# Binder design against a peptidase M15A domain

The target is the peptidase M15A C-terminal domain-containing protein from a Gammaproteobacteria bacterium.

Target sequence: MSERLSKNFTVDELKCPCCGECKMDAGFITILQSIRTDLGVRFSAVKGGGYRCASYNGSTTGAHVEGKAIDPDLPREYYFRFMELGIKHGLTGIGVKNKGGKFQIHGDSADQIDGKRPRPWIWTY

Starting binder: GEEKLSEEEKKEMLEKLREKLSKLLDRVKEKNKKNGKKKPPYSDEDLDAFMEIFADGVKSGRSLKALALFVKFMEESMKRALN

Backbone model:
Amino acid sequence: MSERLSKNFTVDELKCPCCGECKMDAGFITILQSIRTDLGVRFSAVKGGGYRCASYNGSTTGAHVEGKAIDPDLPREYYFRFMELGIKHGLTGIGVKNKGGKFQIHGDSADQIDGKRPRPWIWTY
Amino acid sequence: GEEKLSEEEKKEMLEKLREKLSKLLDRVKEKNKKNGKKKPPYSDEDLDAFMEIFADGVKSGRSLKALALFVKFMEESMKRALN
């Protein structure tokens, strides 16, 4: 049985696929759980969409390395509501991917870093 | 939501939203070109991707209040790109 991070999220769902570590920020987990509760549908993270160690991430910095991010395994029809609830509950970064019609979404509560990481921020990747 | 919009009103709202965001994006592109700075938070193609998601929300009955929230968030992001 996987250790629980919150009512609806477990370590197995959010751990780094490289090393199995799951150093999720507690404040972010509170935000994530609030989004999940209000959304009313079950979701997890895509592979590597939770915590990432520096080796897996390719950098020692970033919202996933800080444990402040999720790339949820939601179908596109839920993206609008995910973003709305995310902003409401405290996400500061929202990324959207569209490569060849395949959509993915990213949400994070990372802090602004002057000169390097603006927040609030919305982007594509 | 209590607010109901006709399909025509939904389309007009999305077109106005796209036009507003496209104008903001153009301003960021011009500033970045003059300053040699990194690209804006989204391009015209990225705007298309966002507009598909916004249209999904409008189609599913999500309200003008939610769209206003997104516009405010995107405007703040673009203003930070203009600095």

All structures and outcomes here are computed predictions, with no binding measured.

## K38D/I53A/R62K/R80E

What do these replacements do to the starting binder, the first parent sequence? K38 has no steady contact. I53 sits against target Y79, F80, M83, V96 and F103, R62 pairs with target E84, and R80 hydrogen-bonds to target Q112 and the R119 backbone.

The variant is predicted to weaken binding greatly. No reliable pose emerges, so lost bulk at 53 and reversed charge at 80 are only suspects.

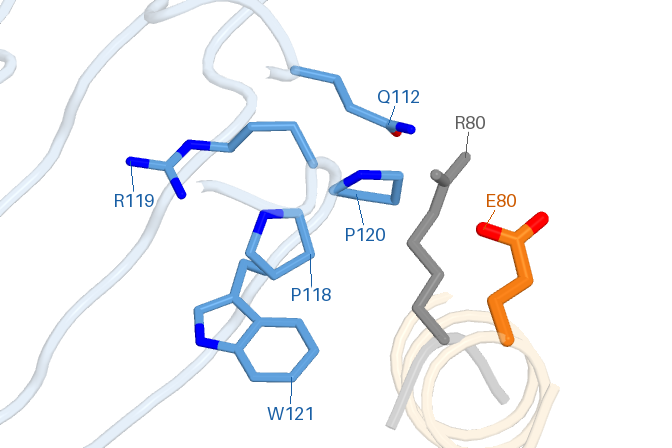
R80E, laid onto the parent's pose, with the old side chain gray, the new orange, and target Q112 and P118 to W121 blue. These views use one predicted model apiece and draw its polar contacts as dashes; the text follows the consensus of the predictions, so the two can differ.

## K38R/I53F/F54M/D56E

How does this set compare? K38 is free of the target, I53 occupies the hydrophobic patch around target M83, F54 touches target F80, and D56 forms a salt bridge with target R76.

Predicted binding weakens, and the parent stays. E56 keeps the bridge, M54 grazes target F80, and F53 trades target F103 for I105. Binder F70 loses target E84 and I87, perhaps displaced by the new ring.

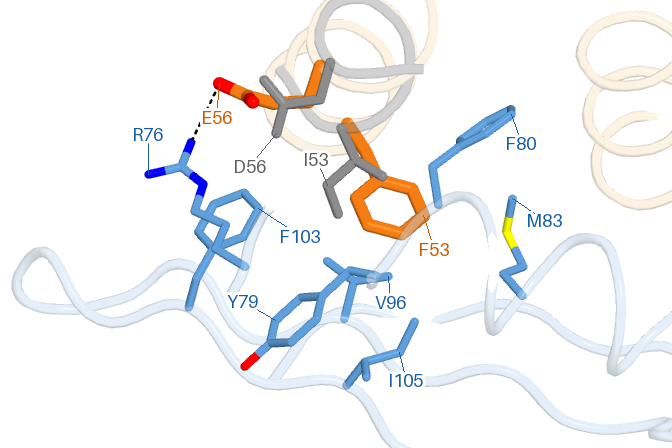
I53F and D56E with target R76, Y79, F80, M83, V96, F103 and I105.

## F73Y

What does a hydroxyl do here? F73, on helix 3, lies among target I87, T92, I94, P120, W121 and I122.

The replacement is predicted to strengthen binding and enters the parent sequence. Y73 retains only target I87, P120 and I122, and binder S77 and R80 lose hydrogen bonds, so the contacts do not explain the gain.

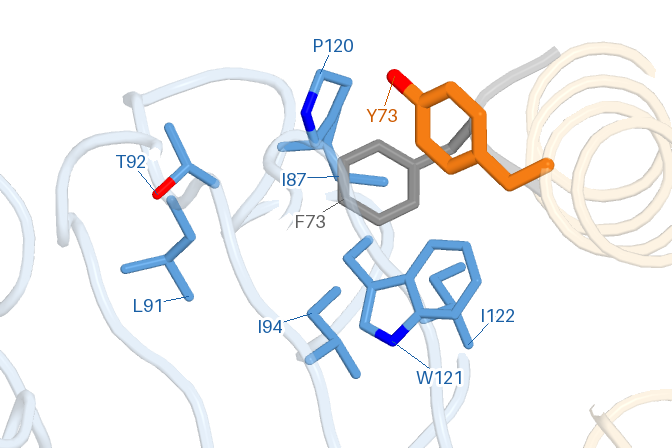
F73Y amid target I87, T92, I94 and P120 to I122.

## A49N/E52D/D56M/L67R

What follows from these replacements? A49 and E52 touch target F103, E52 and D56 both pair with target R76, and L67 rests against target F80.

A large weakening of binding is predicted, with no dependable pose. Removing one acid and shortening the other may disrupt the salt bridges, while R67 puts charge at a hydrophobic contact.

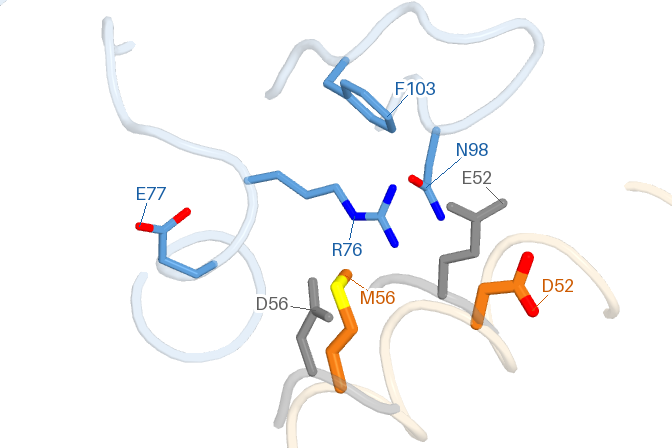
D56M and E52D near target R76, E77, N98 and F103.

## D46Q/E52D/D56Y/L69F

How does another combination involving 52 and 56 fare? Both acids pair with target R76, D46 hydrogen-bonds to target T124, and L69 touches target I87.

This too is predicted to weaken binding sharply, and the model cannot place it reliably. Both variants disturb the same acids, which suggests, without proving, that the pair matters.

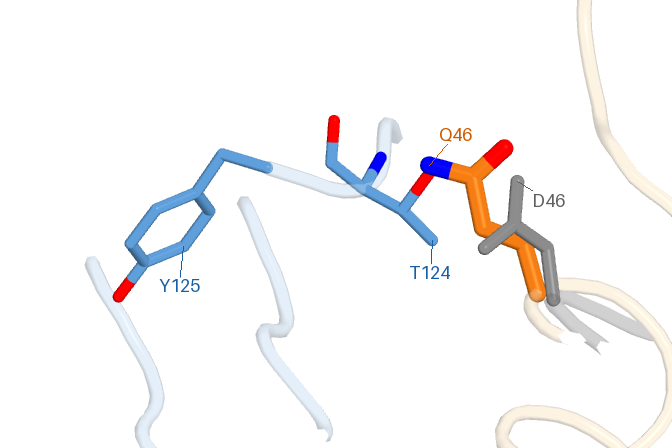
D46Q, laid onto the parent's pose, beside target T124 and Y125.

## F70I

Does position 70 need a ring? F70 contacts target F80, M83, E84, I87 and I122.

Predicted binding is essentially unchanged, so the parent stands. I70 keeps all but target I122, while binder P41 gains target W121 and T124. A branched aliphatic side chain appears sufficient.

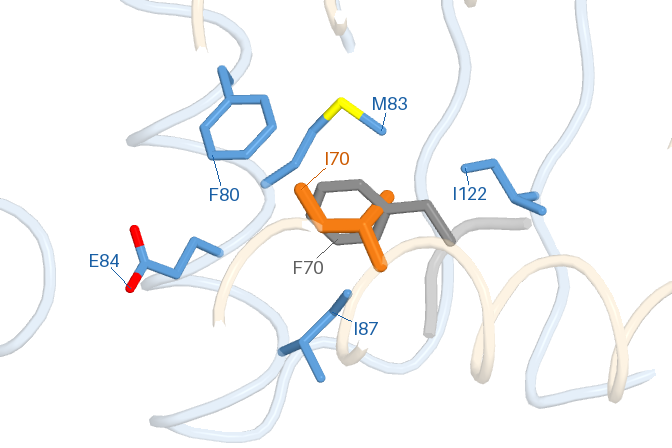
F70I with target F80, M83, E84, I87 and I122.

## L69A

What happens when L69 is trimmed? Its only target partner is I87.

This single replacement is predicted to weaken binding greatly. A69 makes no lasting contact. Leucine may shield the edge of the hydrophobic interface, though the lost contact hardly explains so large an effect.

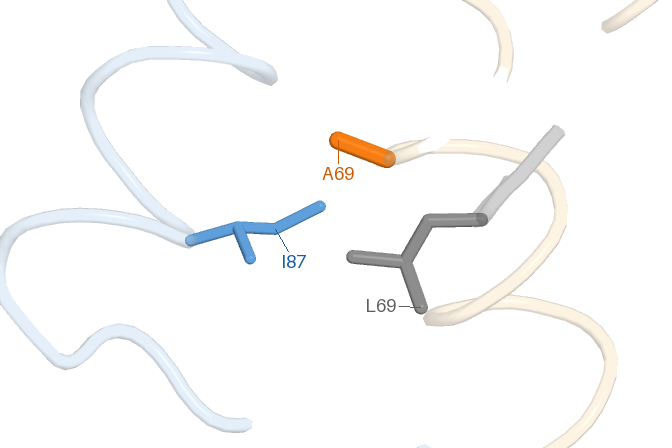
L69A opposite target I87.

## A49T/F70I/Y73F

What if two familiar positions change along with 49? A49 touches target F103, F70 lies along the target helix from F80 to I87, and Y73 meets target I87, P120 and I122.

Together they are predicted to strengthen binding, and all are carried forward. T49 reaches target V96 and hydrogen-bonds to N98. F73 regains target T92, I94 and W121, and binder S77 recovers its bond to the target I122 backbone. Threonine's hydroxyl is a plausible contributor, but is never tested alone.

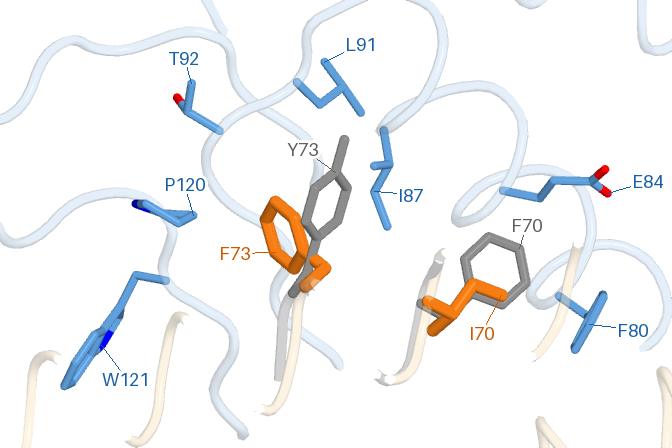
Y73F and F70I, with the old binder laid onto the new pose, near target F80, E84, I87, P120 and W121.

## L17V/N32Y/R62Q/E76R

What comes of pairing distant and interface replacements? L17 and N32, on helix 1, have no steady target contact. Loop residue R62 touches target F80 and the like-charged R81, and E76 touches target P120.

The model predicts stronger binding, making this the parent sequence. Q62 and binder R76 keep those partners, and helix 1 stays clear. Neutral glutamine may relieve repulsion from target R81, though the other replacements could share the credit.

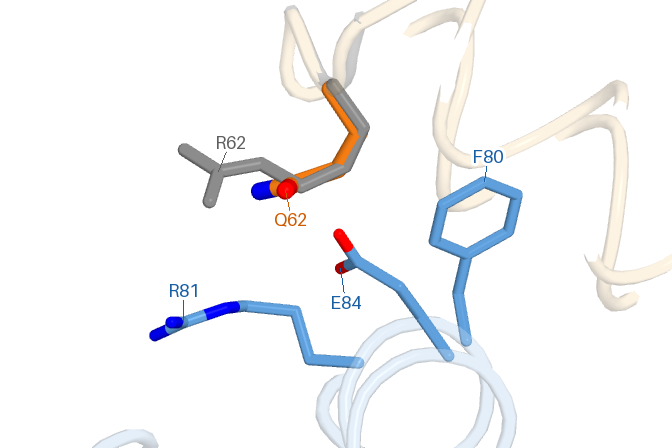
R62Q beside target F80, R81 and E84.

## D46L/F73Q/R80L

What if polar and nonpolar characters are switched? D46 hydrogen-bonds to target T124, F73 nestles between target I87 and I122, and R80 bonds to target Q112 and the R119 backbone.

Binding is predicted to stay about level, and the parent remains. L46 touches target W123 and T124, Q73 keeps target I87, P120 and I122, and L80 meets target R119 and P120. Nonpolar contact may offset the lost hydrogen bonds.

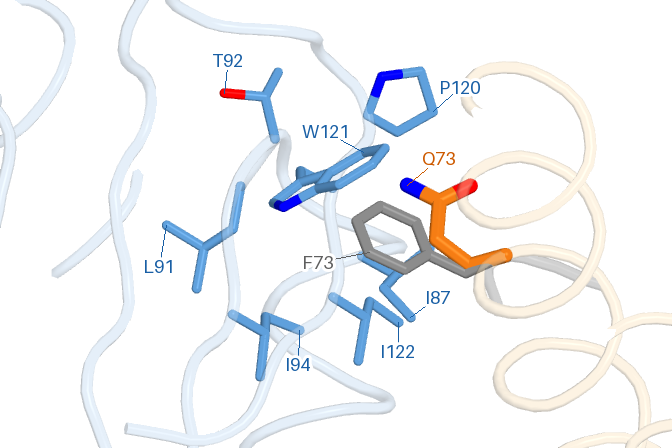
F73Q among target I87, T92, I94 and P120 to I122.

## F50L

Can leucine stand in for F50? This helix 2 ring spans target M83, V96, I122, W123 and T124.

The replacement is predicted to weaken binding. L50 holds only target I122 and T124, and binder T49 loses target N98. Despite new polar contacts elsewhere, leucine seems too small to fill the site.

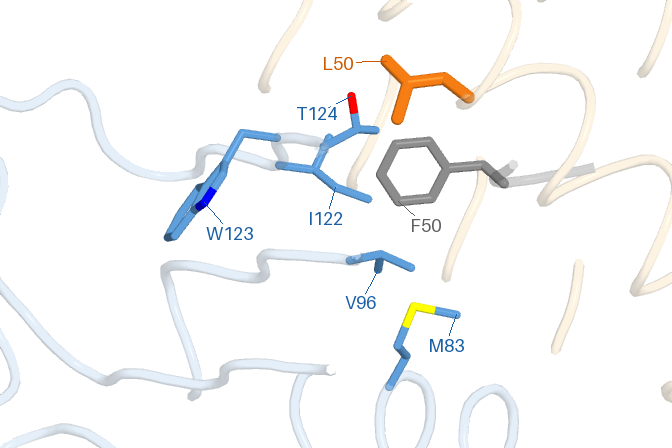
F50L with target M83, V96 and I122 to T124.

## F54R/L69M/S77E

How are new charges received alongside a methionine? F54 grazes target F80, L69 contacts target E84 and I87, and S77 hydrogen-bonds to the target I122 backbone.

Much weaker binding is predicted, with no trustworthy pose. Glutamate may fit poorly in serine's place against the target strand, but the causes cannot be separated.

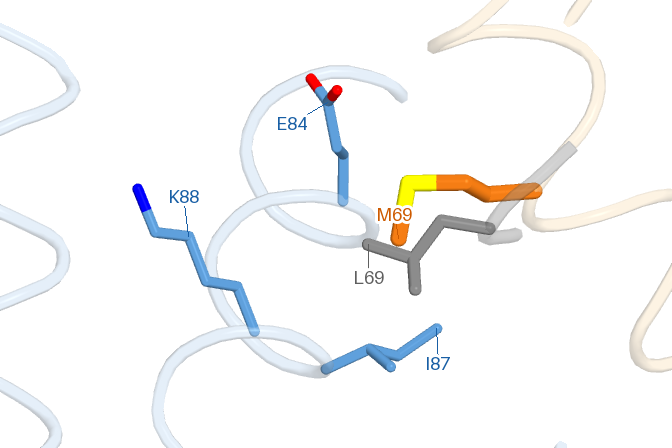
L69M near target E84, I87 and K88.

## Y42I/L67V/I70L/K72D

What do these replacements change? Y42 hydrogen-bonds to the target I122 backbone, L67 touches target F80, I70 contacts target F80, M83, E84 and I87, and K72 has no steady partner.

They are predicted to weaken binding. I42 touches target I122 without the bond, V67 keeps its partner, and L70 loses target I87. Binder F50 also slips from target M83, so looser packing may be responsible.

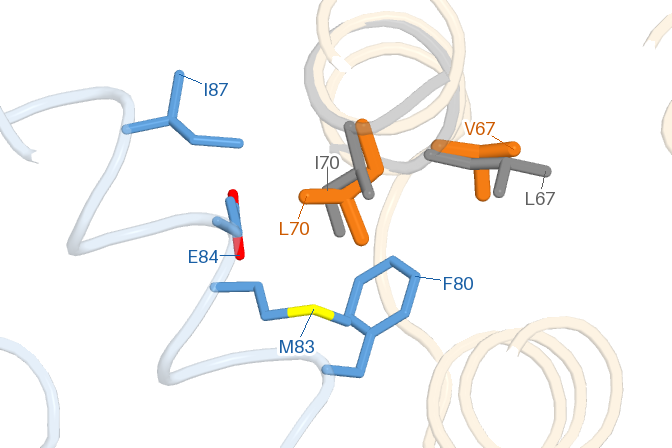
I70L and L67V against target F80, M83, E84 and I87.

## F50L/I53V/D56F/R76V

How does a reshaped helix 2 fare with a change at 76? F50 and I53 share target M83 and V96, D56 pairs with target R76, and the binder's own R76 touches target P120.

Predicted binding is weaker than the parent's. L50 loses target M83 and W123, V53 loses target V96, and F56 abandons the salt bridge for target E77. V76 keeps its partner. F50L, unfavorable alone, probably contributes.

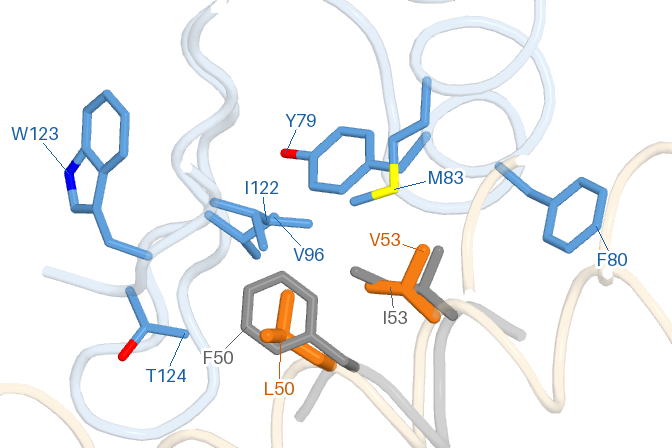
F50L and I53V with target Y79, F80, M83, V96 and I122 to T124.

## F54M

Does the ring at 54 matter? F54 only brushes target F80.

The prediction shows no real change in binding, and the parent is retained. M54 makes the same glancing contact, suggesting a peripheral position that accepts either hydrophobic residue.

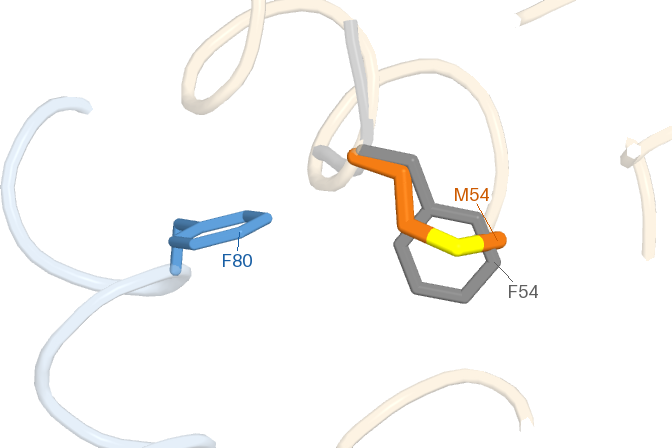
F54M next to target F80.

## E52W/S77V/R80Y

What happens with more hydrophobic side chains here? E52 pairs with target R76, S77 bonds to the target I122 backbone, and R80 bonds to target Q112 and the R119 backbone.

This variant is predicted to weaken binding. W52 touches target F103 but cannot form the salt bridge, V77 lacks serine's hydroxyl, and Y80 keeps the target Q112 bond without the backbone one. Added bulk apparently fails to repay these losses.

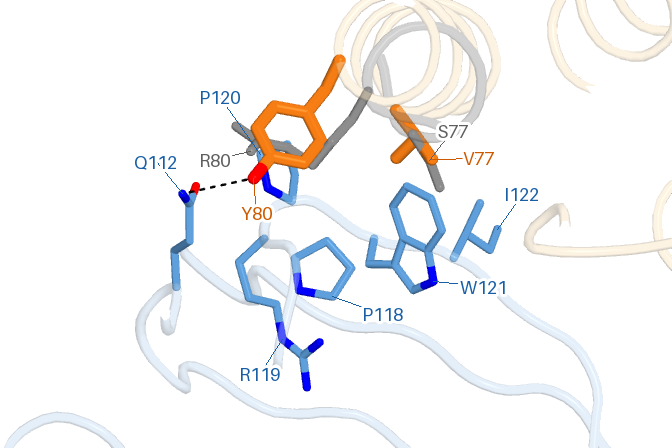
R80Y and S77V with target Q112 and P118 to I122.

## What the target wants

The best design carries L17V/N32Y/A49T/R62Q/F70I/E76R. It has a confidently modelled interface and is predicted to bind far more strongly than the starting binder.

Final binder: GEEKLSEEEKKEMLEKVREKLSKLLDRVKEKYKKNGKKKPPYSDEDLDTFMEIFADGVKSGQSLKALALIVKFMERSMKRALN

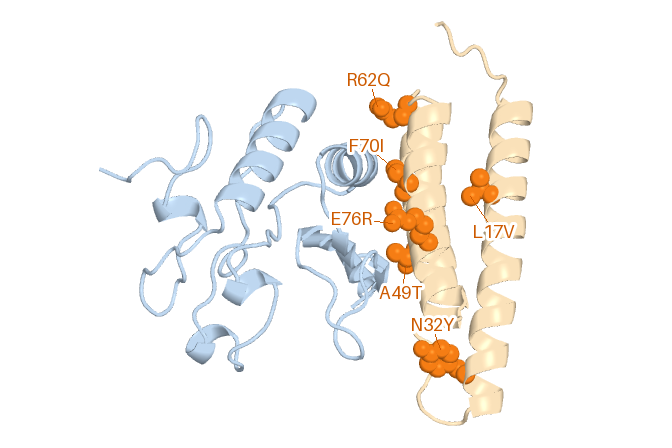
The final complex, with the target pale blue, the binder pale orange and side chains that differ from the start as orange spheres.

The predictions favor a hydrophobic center over target F80, M83, I87, V96 and I122. Binder F50 and L69 have the clearest support, since shrinking either alone weakens predicted binding. I53 and L67 complete this surface, while 70 accepts isoleucine or phenylalanine and 54 accepts phenylalanine or methionine. Position 73 carries phenylalanine in the best design, but tyrosine and, in one combination, glutamine also serve.

Around the center, evidence from combined replacements favors acids at binder 52 and 56 facing target R76, threonine at 49 for target N98, neutral glutamine at 62 beside target R81, and Y42 and S77 as hydrogen-bond partners for the target I122 backbone. Binder D46 and R80 add polar contacts but appear replaceable by leucine in at least one setting.

On these predictions, avoid smaller side chains at 50 and 69, loss of the acid pair, and new charges within the hydrophobic face.